The starting design is an 82-residue helical minibinder that sits against 2,3-bisphosphoglycerate-dependent phosphoglycerate mutase from Alphaproteobacteria. All structures here are computed, and each change in binding is a model's judgment of the interface, not a measurement.

Target sequence: MTEIALIRHGPTDWNGEHRLQGRTDRPLSAEGCEEVAKWRVPDAYRVFRWVSSPLSRAQQTAEILSLEITQLDPAIIEMDWGAWEGHTRSELEEIYGDEISIRAAKGLDLRPHGGESPRDVRDRVAAWAREIAATGQPTGAVCHQGIIRAALSLATGWSMVGKPPEKMNWASVHIFEADSDGGFAIEALNVPLTENGGNNGT

Starting binder: MAKYKKYTLEDIKDIIDWFEDSDDLGGGYQDILNIAALLAGVFEELMDEEDKKIVKEVRKYLEKKPFAKDYLEKIYKKLLNQ

The two are predicted to dock like this:
């Protein structure tokens, strides 16, 4: 089993407005930069090989964390939300009516027009994890909520219908284990990136 | 369609926090519908005294969660206007 550490990028302005970002490249907000500046990757994971999503918000987060990024990896780019990008859920409900609720209820098989499903994302994350495991090199990635949700689905069988099986703290690193045969499991969720939680002897 | 379901206060706070902090459409939508219906009184005939206390505390908690509050209010107004 090879360890994989996942960190979600810091806040953007669209996070604060609750707008779907996907492939639309929003940078960290000023507040988001201030928030990430308070984060610290625990030494145990800082020594991993680090990669980043090619989107600016992930790269900026990695830079503020002082991680040496060895690769920009398109396999861990956010879900393509297609035609829905830039909208809030409420705006989409005004445009499409009950179709939004019906599609959200499909979980893994939700598909925005011109975009990916969460199943598509999970498939590419699974392939990426097998490649990492084949190298045997512990790897960290600065990525997105969609990638981490896909990893949680791989590890737990969560269909993305209903709430996640674990509460996720986004000021955290999430540790998974992978093997080259497609095994994928949780090692530790919600390992704090803040000093108050990260090194208090827990 | 909203369903009556027994929640603890902590369950509802966790769902609200997830929704407030989430930047996607998936996960927990059924629970959001159920919570909106509880807040709207749709299940009043089924609710016991513990449920009623929980709803009161959830209303207080939502004052600190403006995105979730606005969204739940939109949903429950739609439910009441059917």
């Amino acid at each position: 089993m090879t360890e994989i550490a996942l960190i979600r990028h810091g806040p953007t302005d669209w996070n604060g407005e609750h707008r779907l970002q996907g492939r639309t490249d929003r940078p960290l907000s000023a507040e988001g930069c201030e928030e990430v500046a308070k984060w610290r990757v625990p030494d145990a994971y800082r020594v991993f090989r680090w990669v980043s999503s090619p989107l600016s918000r992930a790269q900026q987060t990695a830079e503020i964390l002082s991680l040496e990024i060895t690769q920009l990896d398109p396999a861990i780019i956010e879900m393509d939300w297609g035609a829905w990008e830039g909208h809030t859920r409420s705006e989409l409900e005004e445009i499409y009516g009950d179709e939004i609720s019906i599609r959200a209820a499909k979980g893994l098989d939700l598909r925005p027009h011109g975009g990916e499903s969460p199943r598509d994302v999970r498939d590419r994350v699974a392939a990426w994890a097998r490649e990492i495991a084949a190298t045997g090199q512990p790897t960290g990635a600065v990525c997105h909520q969609g990638i981490i949700r896909a990893a949680l689905s791989l590890a737990t069988g969560w269909s993305m219908v209903g709430k996640p099986p674990e509460k996720m703290n986004w000021a955290s690193v999430h540790i998974f284990e992978a093997d080259s045969d497609g095994g994928f499991a949780i090692e530790a969720l919600n390992v704090p990136l803040t000093e108050n939680g990260g090194n208090n002897g827990t | 369609m909203a369903k009556y379901k027994k929640y603890t206060l902590e369950d509802i706070k966790d769902i609200i926090d997830w929704f407030e902090d989430s930047d996607d459409l998936g996960g927990g939508y059924q629970d959001i519908l159920n919570i909106a219906a509880l807040l709207a009184g749709v299940f009043e005939e089924l609710m016991d005294e513990e449920d009623k206390k929980i709803v009161k505390e959830v209303r207080k908690y939502l004052e600190k969660k403006p995105f979730a509050k606005d969204y739940l209010e939109k949903i429950y107004k739609k439910l009441l206007n059917q």

The binder's first helix lies along target Lys163, Pro164 and Lys167. The following loop, binder residues 22 to 28, reaches among target Arg8, Trp81, Trp84 and Arg149, while the fifth helix meets target His18, Arg89 and Glu93. Each mutant is built on and compared with the current lead, initially this design.

L25R replaces a loop leucine nestled against target Leu20, Trp81, Trp84 and Arg89. The predicted effect is strongly negative, and no reliable complex emerges. A positive charge probably suits neither the hydrophobic pocket nor the arginine beside it.

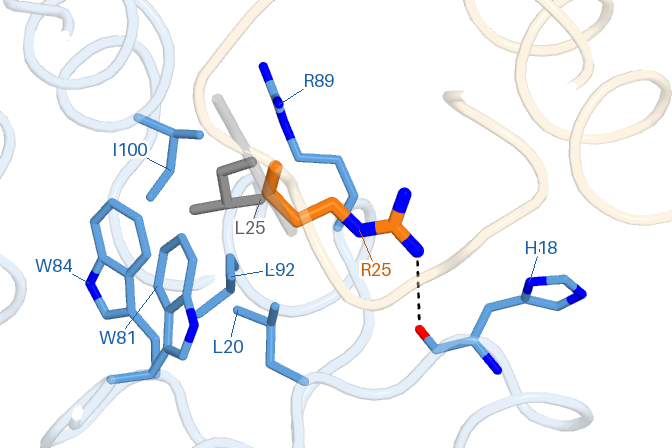
L25R, with the old side chain gray, the new one orange and target residues, including Leu20, Trp81, Trp84 and Arg89, blue. Each close-up shows one of several predicted models, with close polar atoms joined by dashes; a bond that most other predictions lack is treated as absent in the text.

D21L + D23L removes two aspartates: Asp21 only grazes the target, whereas Asp23 forms a salt bridge with target Arg8 and a hydrogen bond with Asn15. The pair is expected to hurt badly. The binder's placement becomes uncertain; losing the Arg8 pairing is a plausible cause, though either substitution could contribute.

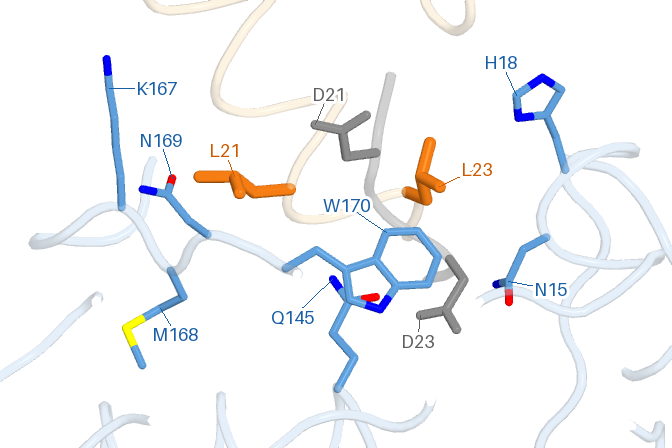
D21L + D23L near target Asn15, His18, Gln145 and Trp170.

D31L + F67H changes Asp31, on the second helix at the fringe of target Gly162 and Lys163, and Phe67, which rests on target His18. This mutant is predicted to be damaging. Without a dependable structure, its contacts cannot tell us why.

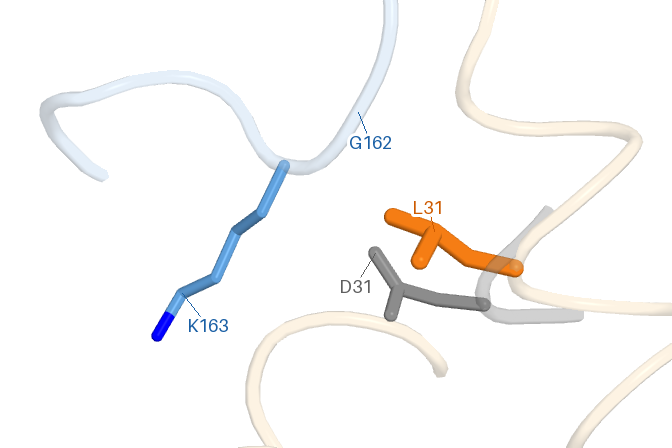
D31L beside target Gly162 and Lys163.

S22D alters a loop serine that hydrogen-bonds to target Gln145. The predicted effect is neutral, so the lead stays. The aspartate pairs with target Arg149 and hydrogen-bonds to Trp170, but binder Gly26 and Tyr29 lose hydrogen bonds, perhaps cancelling the gain.

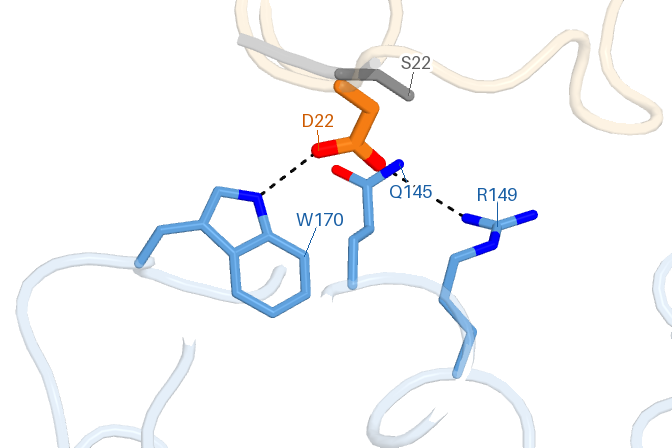
S22D with target Gln145, Arg149 and Trp170.

D14E + G27A lengthens a first-helix acid paired with target Lys167 and adds a methyl to a loop glycine lightly touching target Trp158 and its surroundings. It is expected neither to help nor to hurt, and is not kept. Glu14 switches to target Lys163 and Ala27 leans on Trp158, while binder Gly26 loses its backbone bond to Arg149, apparently an even exchange.

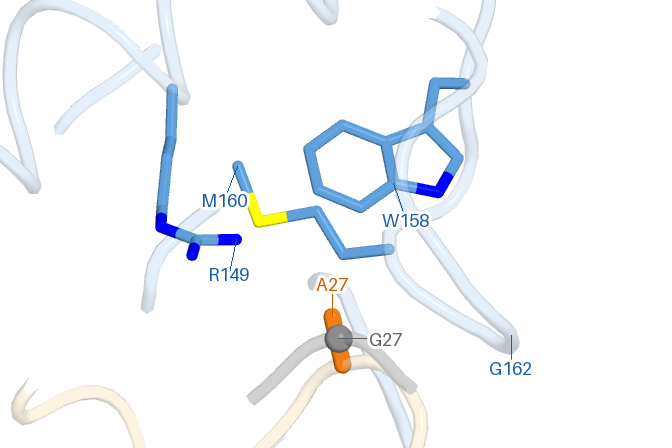
G27A among target Arg149, Trp158, Met160 and Gly162.

D31N + Y71S neutralizes the peripheral Asp31 and shrinks Tyr71, which lies across target Arg89 and hydrogen-bonds to Glu93. The combination is predicted to be severely damaging and yields no trustworthy arrangement. Lost aromatic packing is one candidate, but the two effects cannot be separated.

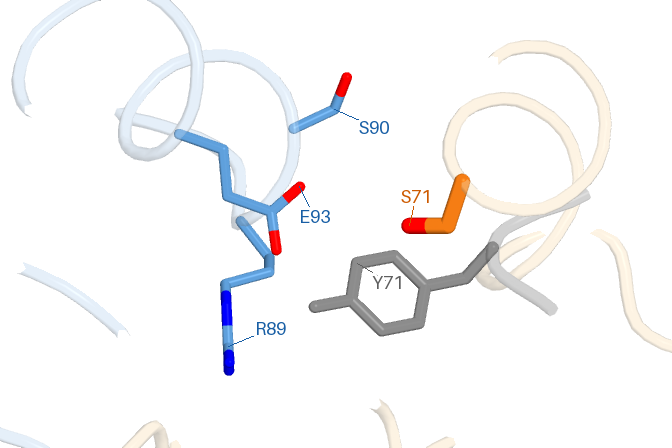
Y71S facing target Arg89, Ser90 and Glu93.

Y71E replaces the same fifth-helix ring over target Arg89 and Glu93 with an acid. It is predicted to be tolerated, without displacing the lead. Glu71 hydrogen-bonds to target Ser90 and binder Lys78 pairs with Glu93, though binder Leu25 loses a backbone bond. The ring thus seems dispensable when other polar contacts compensate.

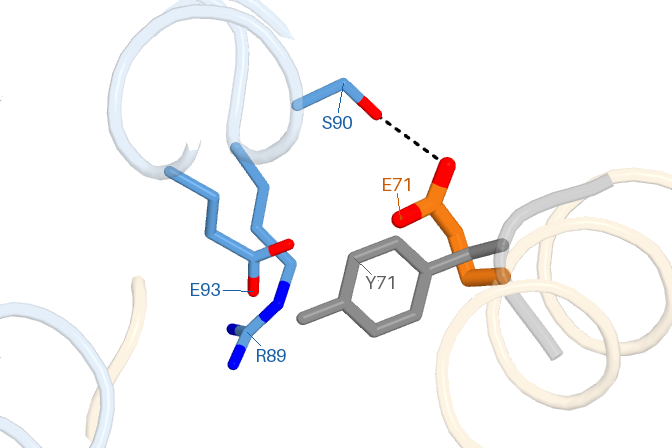
Y71E facing target Arg89, Ser90 and Glu93.

G28M gives a side chain to a loop glycine whose backbone bonds to that of target Gly162. Predicted binding hardly moves, and glycine stays. Methionine covers target Gly162, Lys163 and Pro164, but binder Asp24 and Leu25 lose their packing against Trp81, which may offset the added contact.

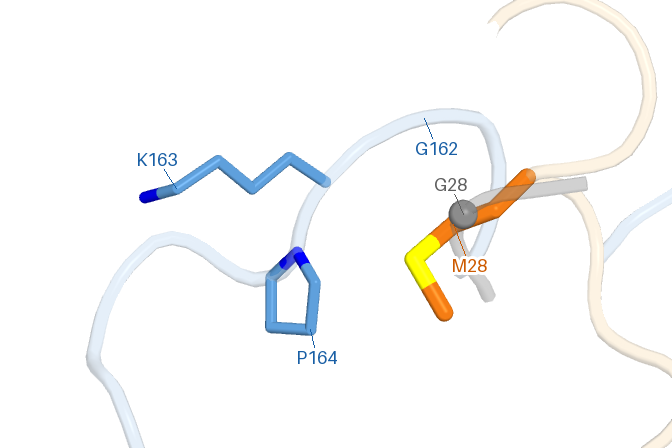
G28M along target Gly162, Lys163 and Pro164.

D21Y changes the end of the first helix, where Asp21 brushes target Arg8, Gln145 and Trp170. The predicted effect is negative, with no clear binding mode. This spot may lack room for a ring or prefer an acid, which would also fit the earlier mutant containing D21L.

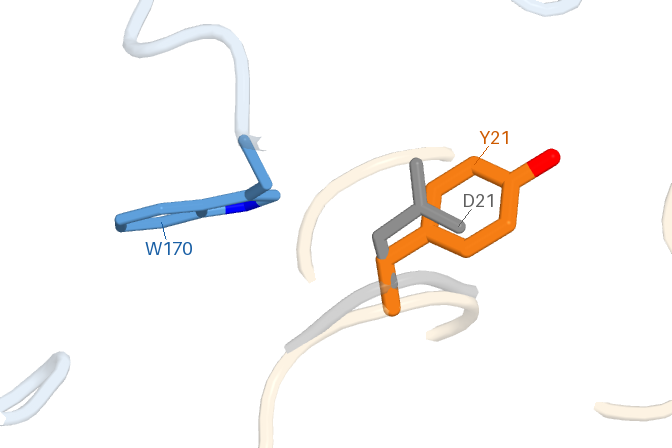
D21Y next to target Trp170.

W18D exchanges a first-helix tryptophan, packed against target Arg149, Pro164, Met168 and Trp170, for a small acid. It is predicted to be advantageous and becomes the current lead. Asp18 still touches Pro164 and now forms a salt bridge with Arg149. Matching that charge appears to be worth more than the tryptophan's broad contact.

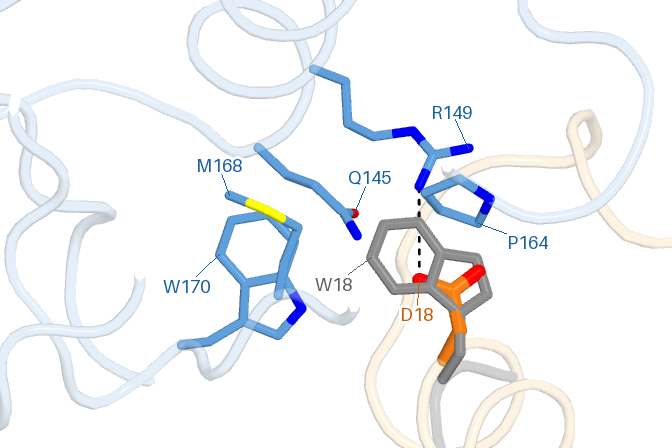
W18D with target Arg149, Pro164, Met168 and Trp170.

D23H replaces the loop aspartate that, in this lead, pairs with target Arg8, contacts Gln145 and lies near the like-charged Glu78. The substitution is expected to hurt greatly. Histidine gives up those contacts and settles against target Leu20. Together with the mutant containing D23L, this suggests that the Arg8 salt bridge outweighs any repulsion from Glu78.

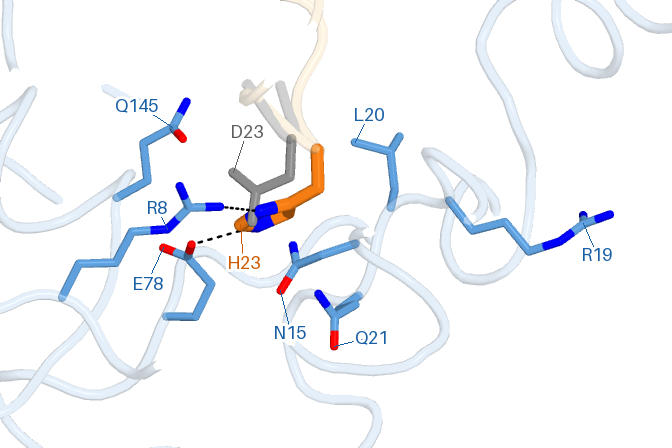
D23H amid target Arg8, Leu20, Glu78 and Gln145.

D17N + D31E neutralizes a first-helix partner of target Lys167 and extends the acid that skims target Gly162 and Lys163. Here the predicted effect is negative. Glu31 reaches Lys163, but Asn17 holds no lasting contact and binder Asp18 slips off Pro164. The missing salt bridge may be responsible, although every mutant altering Asp31 has also fared worse.

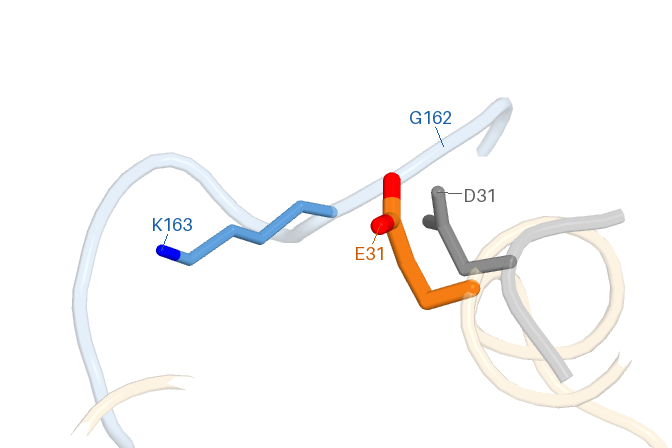
D31E beside target Gly162 and Lys163.

I15R substitutes a first-helix isoleucine resting on target Lys163. It is predicted to be damaging. The arginine finds no stable partner, binder Asp18 leaves Pro164, and binder Gly27 loses a backbone bond to Gly162. Repulsion from this lysine-bearing target loop is a likely reason.

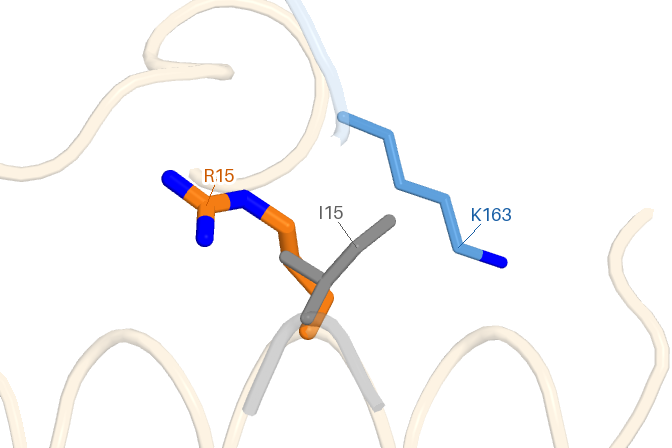
I15R next to target Lys163.

D24S + F67Y replaces a loop aspartate that touches target Trp81 and pairs with Arg149, and adds a hydroxyl to the ring on target His18. The pair is expected to help, and both substitutions join W18D in the current lead. Ser24 stays on Trp81 and Tyr67 on His18, while the salt bridge and binder Gly27's backbone bond to Gly162 disappear. These contacts do not explain the gain, and neither substitution can claim it alone.

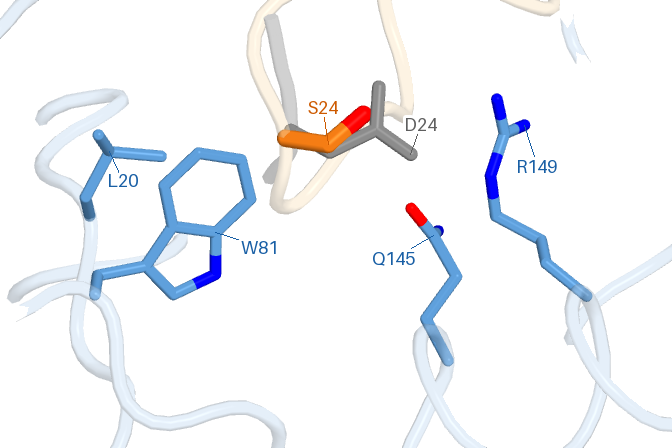
D24S with target Leu20, Trp81, Gln145 and Arg149.

G26A adds a methyl to a loop glycine that has no persistent target contact in the current lead. The predicted effect is strongly positive, and the substitution is carried forward. Ala26 fits against target Gly107 and makes a backbone hydrogen bond to Arg149, while binder Gly28 gains a backbone bond with Val161. Alanine probably fills a small gap and, being less flexible than glycine, steadies the loop.

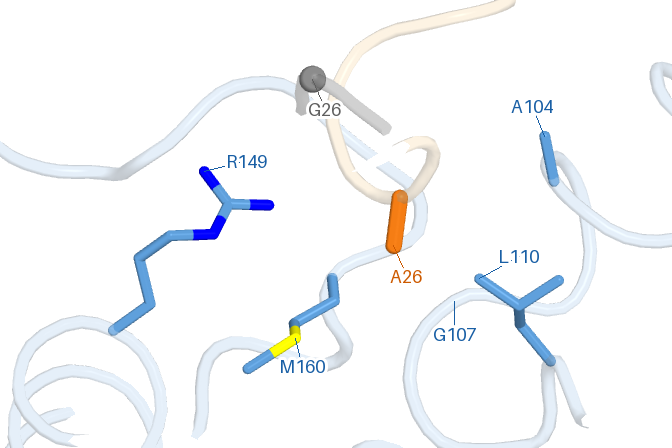
G26A, with the old binder laid onto the new pose, near target Ala104, Gly107, Leu110 and Arg149.

Y29F removes the hydroxyl from a second-helix tyrosine lying against target Ser101. It is predicted to be tolerated, leaving the lead unchanged. Phenylalanine keeps that contact and also touches target Arg89, so the hydroxyl seems to add little.

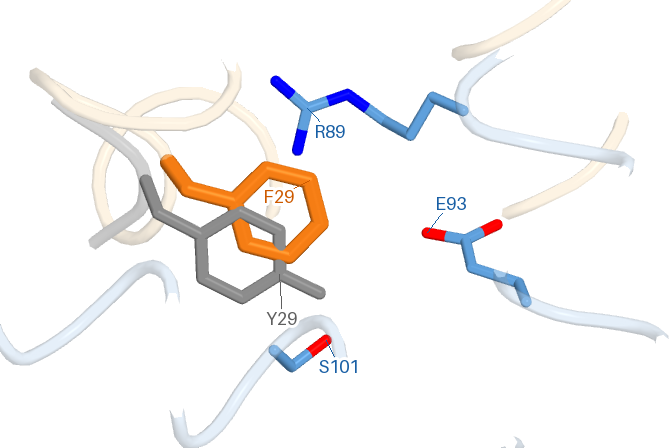
Y29F with target Arg89, Glu93 and Ser101.

L25F + Y67F enlarges the leucine held by target Leu20, Trp81, Trp84 and Arg89, and returns the residue on target His18 to phenylalanine. This mutant is predicted to be highly damaging. Phe67 remains on His18, but Phe25 trades Leu20 and Trp81 for target Leu92 and Ile100, and binder Ala26 loses Gly107. An oversized ring may be displacing the loop, though a contribution from Y67F cannot be excluded.

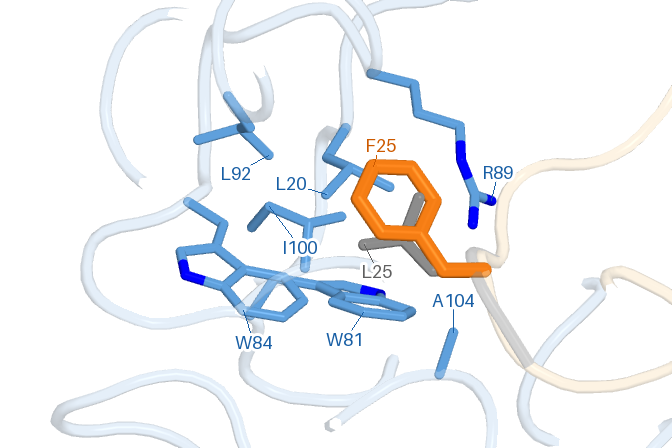
L25F among target Leu20, Trp81, Trp84, Arg89, Leu92 and Ile100.

The best design overall carries W18D + D24S + G26A + F67Y. Its interface is modelled with confidence, and its predicted binding is far better than that of the start.

Final binder: MAKYKKYTLEDIKDIIDDFEDSDSLAGGYQDILNIAALLAGVFEELMDEEDKKIVKEVRKYLEKKPYAKDYLEKIYKKLLNQ

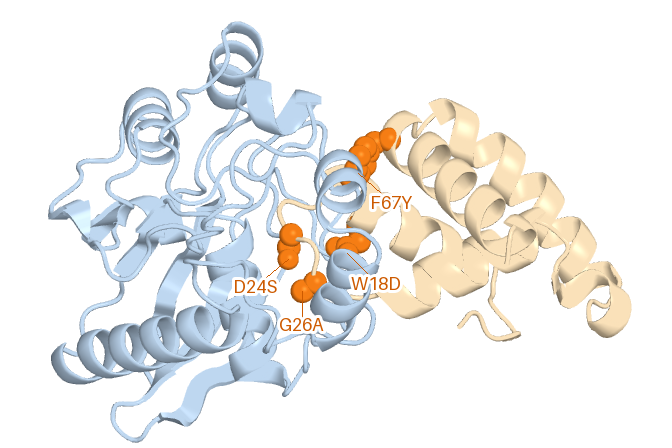
The whole final complex, with the target pale blue, the binder pale orange and side chains that differ from the start as orange spheres.

Against this target, the predictions favor a closely fitted loop supported by an acidic helix. In the binder's loop, they favor aspartate at 23 for target Arg8, leucine at 25 for the pocket around Trp81 and Trp84, and alanine at 26 against Gly107, with the backbone of 27 and 28 bonding along target Met160 to Gly162. On the first helix, they favor aspartate at 18 for target Arg149, acids at 14 and 17 for the nearby lysines, and a nonpolar side chain at 15 against Lys163. Serine at 24 and tyrosine at 67 are supported only as a pair, while positions 22, 27, 28, 29 and 71 allow some variation.

The predictions argue against arginine at binder positions 15 or 25, a bulky ring at 21 and loss of the acid at 23. Less certainly, because the evidence comes from paired substitutions, they also discourage enlarging the binder's Leu25 or altering its Asp31.